# Side-chain swaps in a minibinder against a rosid Myb-like protein

The target was a Myb-like domain-containing protein from rosids, possibly one domain of it: MSGNSEAIPNAAQSTSTRRKSPKWTTDQNLVLLSGWIKFGTGSIVSRNKKCESYWGKIAEYCNEHCSFDPPRDGISCKNHYNYMNPKLAKWVGAYDSAKRLQQSGWSEQDVLAKAHDLNSSANKGSFNLMQEWLNVRDQPSYRS

The starting design was a 63-residue minibinder: SSYLNLILKNLQEAYPGEDTRNFIKGVKQMADSLKKAGFSREERAEILIGAVMSFLEYIQEKQ

Computed backbone of the complex, before any changes:
């Protein structure tokens, strides 16, 4: 019966903490993703993805593995993941575009590098470094 | 970075198999190459998060 998990989850958390939510750092984003992977897979947890205990576990994991000020709760983790999720859809679109541009001899690493270039607004700098990265891929370590 | 290793450890535990092992190897090589190429920590993390999220969509669709 607790499936009524608030259709508007962002309204309660943002207003209670400040007028603006704290910005998440790079490390905090990585930790959130690692927690989402840890608790968001397997048959046991698939039914619990909507409930507060699921996101509460992710929040405990985040606070345990990284510094947060203020400490995050389950709602803030869920809201931030949903904020990141539209960026995932954009990234997947960039990845699909890179697959369509794929040339003979491109590895998955080459596709991922191209996808990043298509997704990023820092095109010139990133593009030049991507070409250098592609040159390194011809090293023997890539022929495993 | 220790946070990348944490992601990759959790990926291997959640989706064991050859695809995940190959992805982990590729991501570690890409992370090293980006660092040597002078990408900032933020730029490298953005690339790596995107790679992980793309792989998650791929591996979850196979299930």
């Amino acid at each position: 019966m607790s499936g009524n998990s608030e259709a508007i989850p962002n309204a309660a958390q943002s207003t209670s903490t400040r007028r603006k939510s704290p910005k998440w750092t790079t490390d905090q984003n990585l930790v959130l993703l690692s927690g989402w992977i840890k608790f968001g897979t397997g048959s046991i947890v698939s039914r619990n993805k909507k409930c507060e205990s699921y996101w509460g576990k992710i929040a405990e994991y985040c606070n345990e593995h990284c510094s947060f000020d203020p400490p995050r709760d389950g709602i803030s983790c869920k809201n931030h993941y949903n904020y990141m999720n539209p960026k995932l859809a954009k990234w997947v679109g960039a990845y699909d575009s890179a697959k369509r541009l794929q040339q003979s001899g491109w590895s998955e690493q080459d596709v991922l590098a191209k996808a990043h270039d298509l997704n990023s607004s820092a095109n010139k700098g990133s593009f030049n470094l991507m070409q250098e990265w592609l040159n390194v891929r011809d090293q023997p370590s890539y022929r495993s | 970075s220790s946070y990348l290793n944490l992601i990759l450890k959790n990926l291997q535990e959640a989706y064991p198999g050859e695809d995940t092992r190959n992805f982990i190897k590729g991501v570690k090589q890409m992370a090293d190459s980006l660092k040597k190429a002078g990408f900032s920590r933020e730029e490298r993390a953005e690339i790596l998060i995107g790679a992980v999220m793309s792989f998650l969509e791929y591996i979850q669709e196979k299930q």

The site was largely helical. Binder helices 1 and 3 met a target surface running from Thr26 to Thr41, including the hydrophobic Leu30, Leu33, Trp36 and Ile37. Helix 3 also reached the target's Leu88 and Trp91, while helix 2 touched its Gln109 and Leu112. Every structure here was predicted, and every binding outcome was computed from those structures rather than measured.

## 1. A37E, I49R and M53E

Binder Ala37 had no lasting contact, Ile49 lay against the target's Asn29, Leu30 and Leu33, and Met53 against its Leu33 and Leu88. Predicted binding was weaker than for the starting design, which remained the running best. In a shifted pose, Arg49 added a hydrogen bond to the backbone of target Met84, Glu53 traded Leu88 for Pro86, and Glu37 grazed Arg137. Placing charges against leucines was a plausible cost.

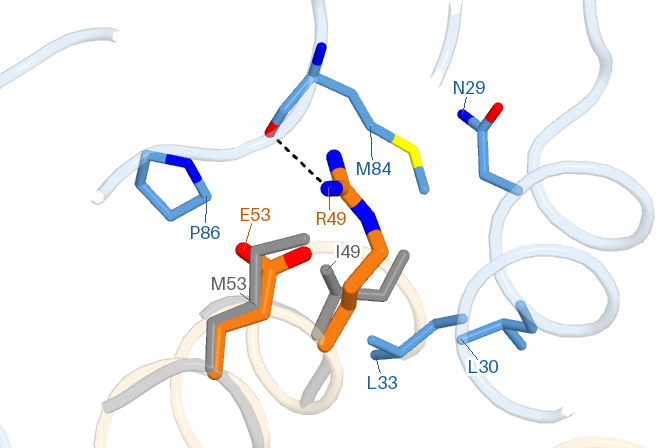
I49R and M53E near target Leu30, Leu33, Met84 and Pro86, with the old binder overlaid on the new pose; old side chains are gray, new ones orange and target residues blue. The close-ups each come from a single predicted structure, whose polar contacts are dashed; only those that persist from model to model count as bonds in the text.

## 2. K25V and S54D

Binder Lys25 only brushed the target's Ser144, as Ser54 did its Leu88, Trp91 and Tyr95. Predicted binding was essentially unchanged, and neither swap was kept. Val25 made no stable contact, while the binder moved and Asp54 met target Ser126 and hydrogen-bonded to the Phe127 backbone, to no net benefit.

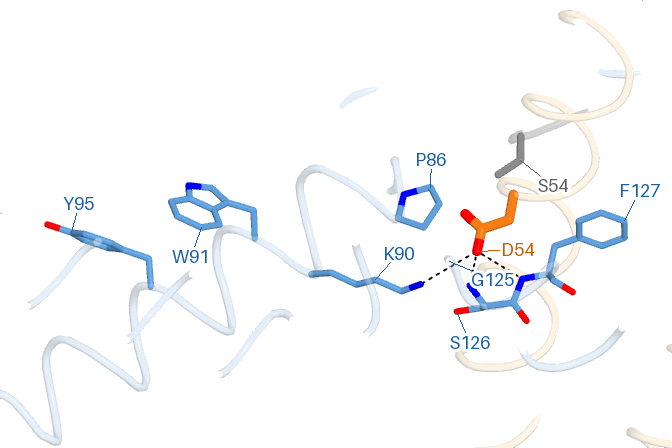
S54D with target Trp91, Tyr95, Ser126 and Phe127.

## 3. L11P and I47Y

Binder Leu11, in helix 1, touched the target's Ile37, and Ile47, in helix 3, its His116. This candidate was dropped with far weaker predicted binding. No reliable pose emerged. Proline may have disrupted helix 1, although the bulky tyrosine could also have contributed.

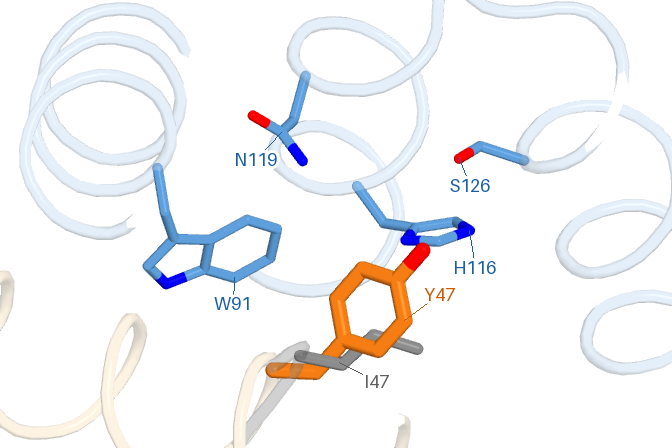
I47Y with target Trp91 and His116.

## 4. Y3F, N10Y and I49L

Binder Tyr3 covered the target's Asp27, Leu30 and Val31 and hydrogen-bonded to its His65 backbone. Asn10 bonded to target Tyr61 and the Ser34 backbone, and Ile49 sat by Leu30 and Leu33. Predicted binding weakened, so the starting design stood. Phe3 and Tyr10 still touched the target but made none of those hydrogen bonds, and Leu49 lost target Leu30. Any of these losses might have mattered.

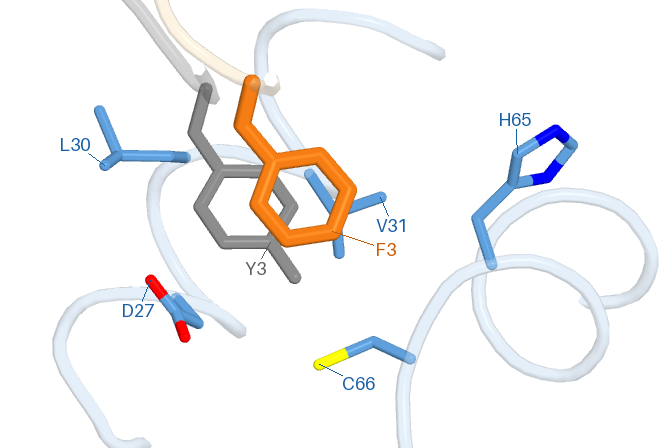
Y3F with target Asp27, Leu30, Val31 and His65.

## 5. R41K, G50A and S54R

All three positions lay in binder helix 3. Arg41 formed a salt bridge with the target's Asp27, the Gly50 backbone bonded to its Trp91, and Ser54 made only glancing contacts. Predicted binding was stronger, and this candidate became the running best. In the adjusted pose, Lys41 kept the bridge, Ala50 only skimmed Leu88 and Trp91, and Arg54 lay against target Val92 and paired with Asp96. The new charge pair was an attractive explanation, though alanine may also have steadied the helix.

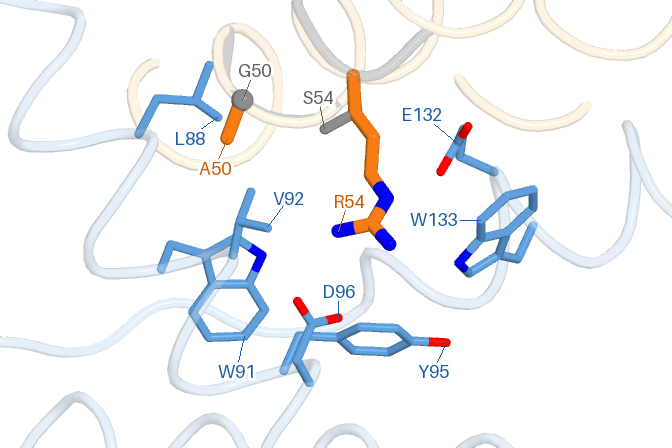
S54R and G50A near target Trp91, Val92 and Asp96, with the old binder overlaid on the new pose.

## 6. N10D and A50S

Binder Asn10 hydrogen-bonded to the target's Ser34 and Tyr61, and Ala50 lightly touched its Leu88 and Trp91. Predicted binding became far weaker, and both swaps were discarded. The complex could not be modelled with confidence. Aspartate lacks asparagine's side-chain hydrogen-bond donor, a possible cause that could not be separated from the serine's effect.

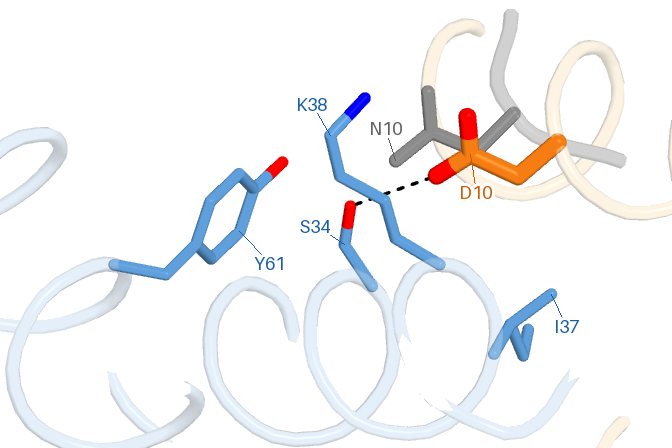
N10D with target Ser34, Ile37 and Tyr61.

## 7. Y3L and M53S

Binder Tyr3 spanned the target's Asp27, Leu30, Val31, His65 and Cys66, while Met53 reached its Leu33, Tyr81 and Leu88. Weaker predicted binding left the running best in place. Leu3 no longer reached His65 or Cys66, and Ser53 held no contact, probably leaving a hydrophobic patch unfilled.

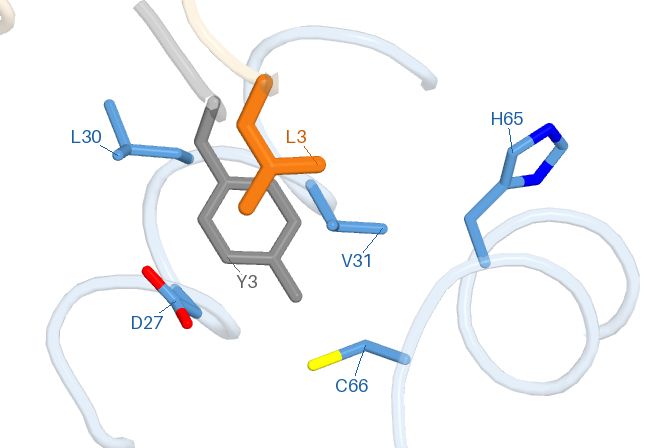
Y3L with target Leu30, Val31, His65 and Cys66.

## 8. A37Y, A45L and F55W

Binder Ala45 sat against the target's Thr26 and Leu30, whereas Ala37 and Phe55 had no regular partners. The candidate was set aside, its predicted binding far weaker. Tyr37 found target Trp133, Trp55 found nothing, and Leu45 kept the alanine's neighbours. The binder shifted and its Lys41 lost the bridge to target Asp27, perhaps because the added bulk displaced helix 3.

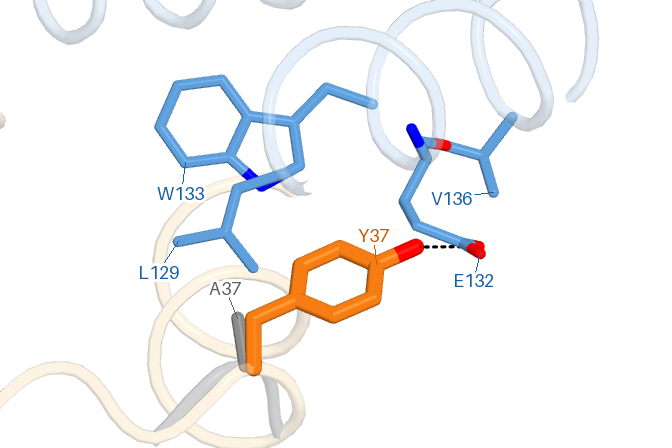
A37Y near target Leu129 and Trp133, with the old binder overlaid on the new pose.

## 9. K41R and L56A

Binder Lys41 paired with the target's Asp27, and Leu56 rested on its Trp36 and Ile37. Predicted binding stayed about level, and the running best was retained. Arg41 preserved the salt bridge, while Ala56 kept only Trp36. Either basic residue apparently served at position 41, and leucine's bulk seemed dispensable at 56.

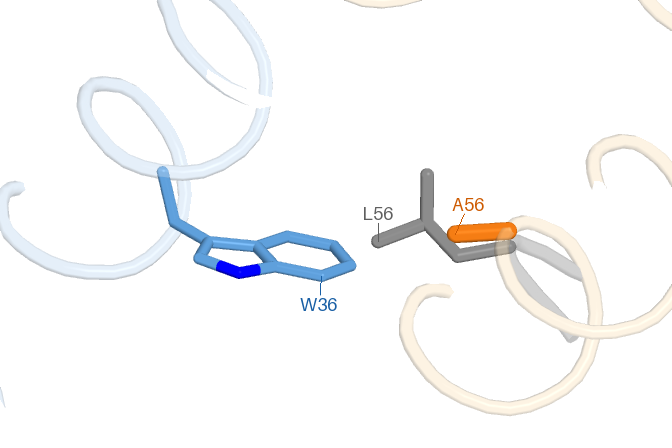
L56A beside target Trp36, with the old binder overlaid on the new pose.

## 10. L11F and I47V

Binder Leu11 leaned on the target's Ile37, and Ile47 just reached its Leu129. Predicted binding was weaker, and neither swap was carried forward. Val47 met target Trp91, but Phe11 only grazed Ile37. Binder Asn10 also lost target Ile37, and Met53 lost Leu33, suggesting that the shifted pose fitted this hydrophobic surface less well.

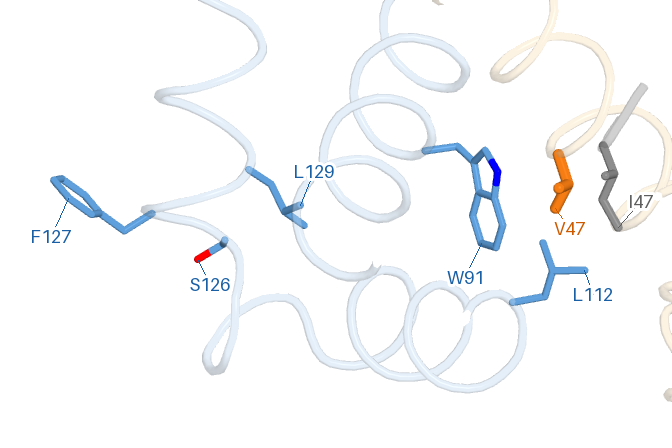
I47V with target Trp91, Leu112 and Leu129.

## 11. Q29Y and A45L

Binder Gln29 by now had no consistent contact, and Ala45 adjoined the target's Thr26 and Leu30. The pair gave far weaker predicted binding and was not kept. Tyr29 reached target Trp133 and Leu45 retained its partners, but the pose moved. The result echoed candidate 8, hinting at limited room at position 45, although both candidates also brought a tyrosine against Trp133.

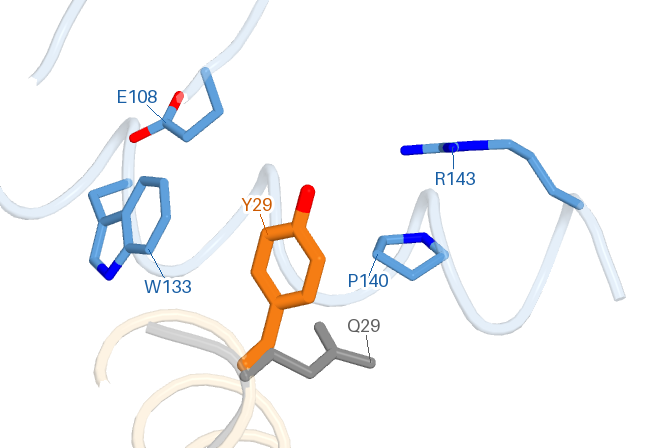
Q29Y near target Glu108 and Trp133, with the old binder overlaid on the new pose.

## 12. L11I, A14Y and Y58V

Binder Leu11 contacted the target's Ile37 and Ala14 its Thr41, while Tyr58 skimmed its Ser141. Predicted binding was far weaker, so the running best stood. Ile11 kept its partner, Tyr14 met target Lys38 instead, and Val58 touched nothing consistently. These modest contact changes did not explain so large an effect.

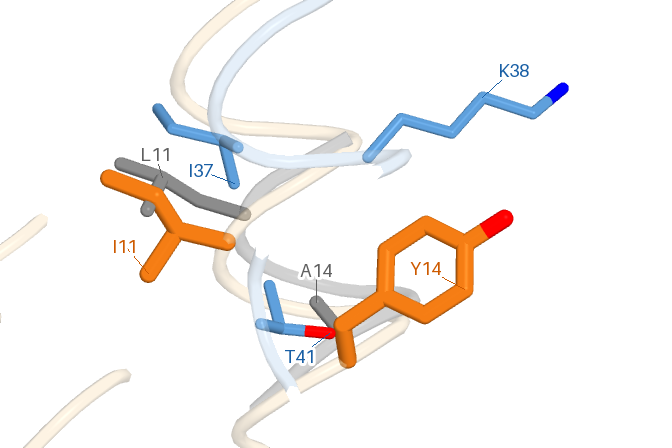
A14Y and L11I with target Ile37, Lys38 and Thr41.

## 13. I49N and R54Q

Binder Ile49 lay on the target's Asn29, Leu30 and Leu33, and Arg54 on its Val92, with a salt bridge to Asp96. With far weaker predicted binding, this candidate was discarded. Its placement on the target was uncertain. Removing both a hydrophobic anchor and a positive charge probably left helix 3 poorly held.

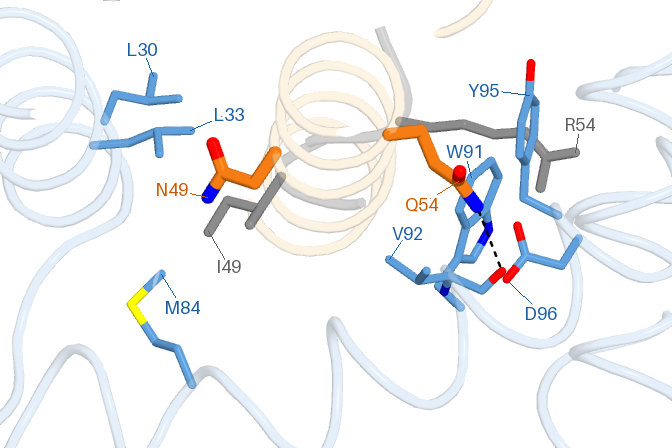
I49N and R54Q with target Leu30, Leu33, Val92 and Asp96.

## 14. L6Q and I49F

Binder Leu6 nestled against the target's Ser34, Tyr61 and His65, and Ile49 against its Asn29, Leu30 and Leu33. Predicted binding weakened, and the running best was unchanged. Gln6 made only faint contacts. Phe49 added target Met84, but binder Ile7 lost Leu33. Either looser packing at position 6 or a rigid ring at 49 could have been responsible.

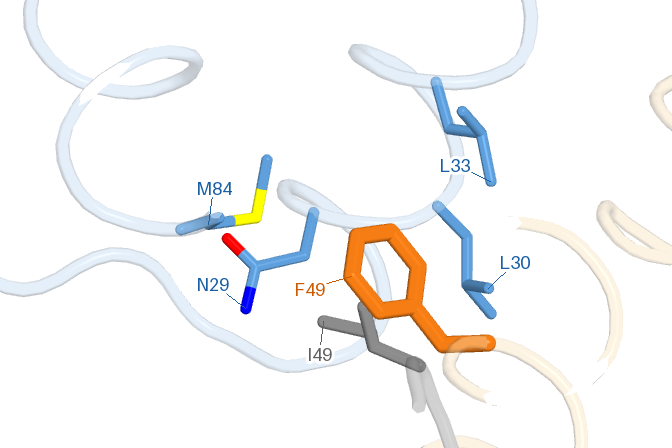
I49F with target Asn29, Leu30, Leu33 and Met84.

## 15. L6E, F23H and L56E

Binder Leu6 touched the target's Ser34, Tyr61 and His65, Leu56 touched its Trp36 and Ile37, and Phe23 had no steady partner. Predicted binding was weaker, and none was kept. Glu56 gained a salt bridge to target Lys49 and His23 stayed unengaged, while Glu6 scarcely reached the target. As with glutamine, a polar side chain seemed a poor substitute for Leu6.

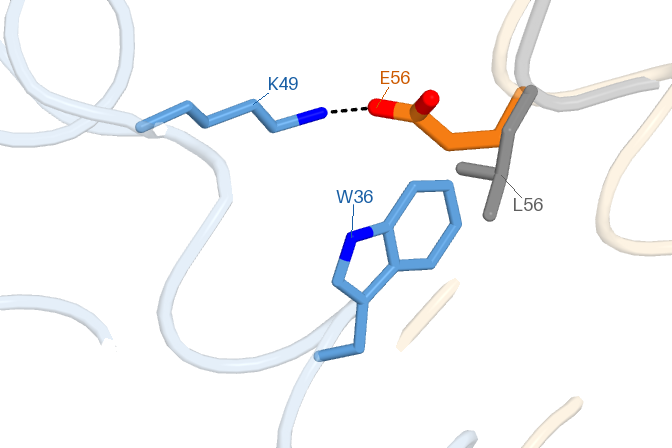
L56E near target Trp36 and Lys49, with the old binder overlaid on the new pose.

## 16. A37M and E57K

Neither binder Ala37, in helix 2, nor Glu57, in helix 3, had a lasting target contact. Stronger predicted binding made this candidate the running best. Met37 settled against the target's Gln109, Leu112 and Ala113, which glutamate and tyrosine at this position had not done, and binder Ser33 gained Gln109. Lys57 remained unengaged, so the flexible, nonpolar methionine was the likelier contributor, although the swaps were not separated.

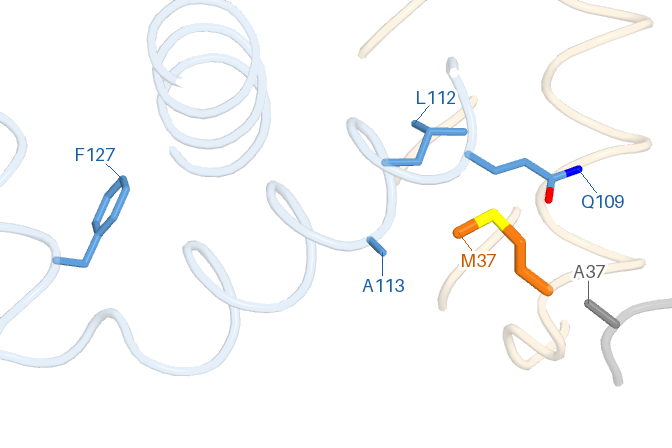
A37M with target Gln109, Leu112 and Ala113.

## 17. Y3E, E42N and E43Q

Binder Tyr3 covered the target's Asp27, Leu30 and Val31 and bonded to the His65 backbone. Glu42 touched target Thr26, and Glu43 brushed His116. Predicted binding hardly changed, and the swaps were not adopted. Glu3 lost the hydrogen bond and brought a like charge near Asp27, while Asn42 bonded to Thr26 and Gln43 stayed peripheral. The effects may have cancelled, or Tyr3 may have been less important than its contacts implied.

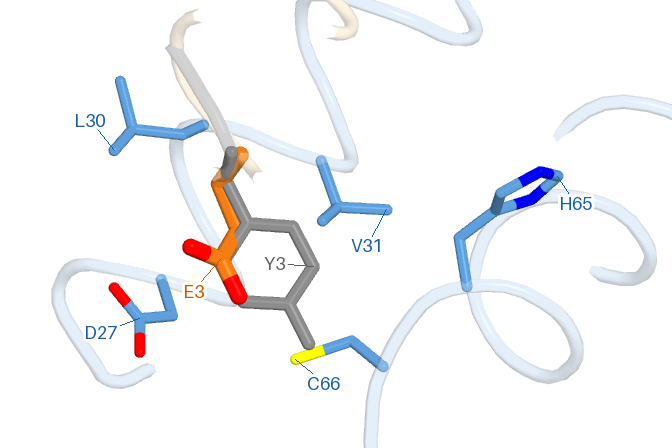
Y3E with target Asp27, Leu30, Val31 and His65.

## 18. S33M and I49M

Binder Ser33 touched the target's Gln109, and Ile49 its Asn29, Leu30, Leu33 and Leu88. Predicted binding was far stronger, and this candidate became the running best. Met33 extended to target Glu108, Met49 kept the isoleucine's partners, and binder Glu46 gained target Trp91. Contacts alone did not explain the size of the gain. Methionine's slender, unbranched chain may have fitted among the leucines better than the branched, aromatic or polar residues tried at 49.

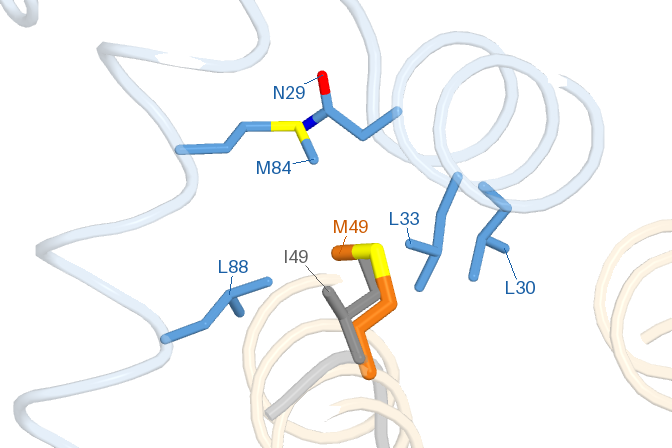
I49M with target Asn29, Leu30, Leu33 and Leu88.

## 19. E13P and M33S

Binder Glu13 grazed the target's Lys38, and Met33 lay against its Glu108 and Gln109. Predicted binding was about the same, so the running best stayed. Pro13 made no stable contact, and Ser33 touched its partners only lightly. Since restoring serine cost little, Met49 probably supplied most of the preceding gain, unless the proline masked a loss.

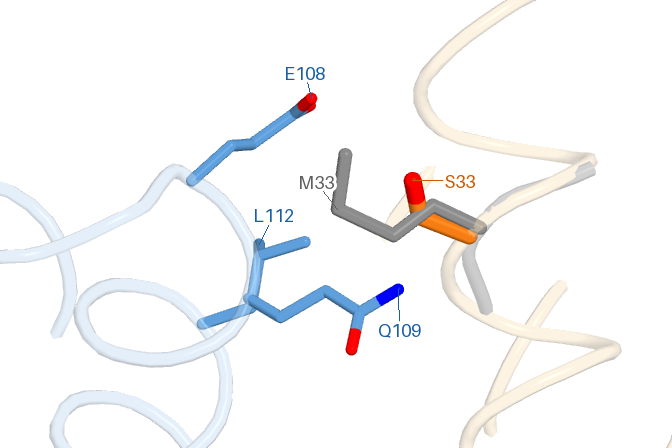
M33S with target Glu108, Gln109 and Leu112.

## The final design and what the predictions favored

Candidate 18 was the best overall: SSYLNLILKNLQEAYPGEDTRNFIKGVKQMADMLKKMGFSKEERAEILMAAVMRFLKYIQEKQ

It carried S33M, A37M, R41K, I49M, G50A, S54R and E57K. Its interface was modelled with confidence, and its predicted binding was far stronger than that of the starting design.

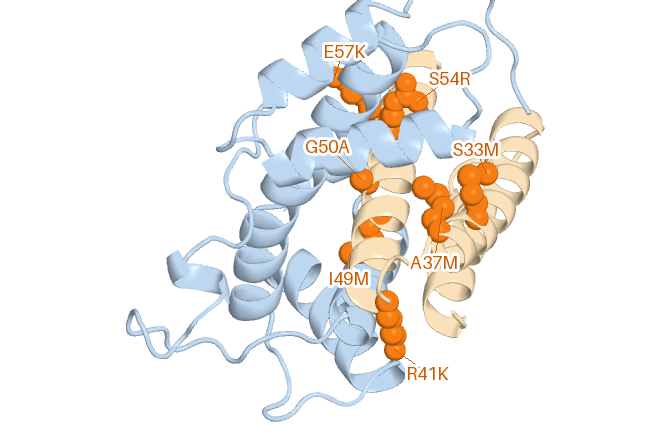
The final complex, with the target in pale blue, the binder in pale orange and side chains that differ from the start as orange spheres.

The predictions favored flexible, nonpolar side chains on the target's hydrophobic patches. Binder Met49 lay among target Leu30, Leu33 and Leu88, Met53 against Trp36 and Leu88, and Met37 against Leu112 and Ala113. Positive charges flanked this core, with lysine or arginine at binder position 41 for target Asp27, and arginine at 54 for Asp96. In helix 1, the favored pattern was leucine at 6 and 11, with Asn10 hydrogen-bonding to target Tyr61 and the Ser34 backbone. Binder positions 3, 33 and 56 appeared more tolerant.

Because swaps came in groups, the warnings were also inferences. The predictions argued against polar or charged residues at binder positions 6, 49 and 53, replacement of Asn10, proline at 11, and a side chain as large as leucine at 45.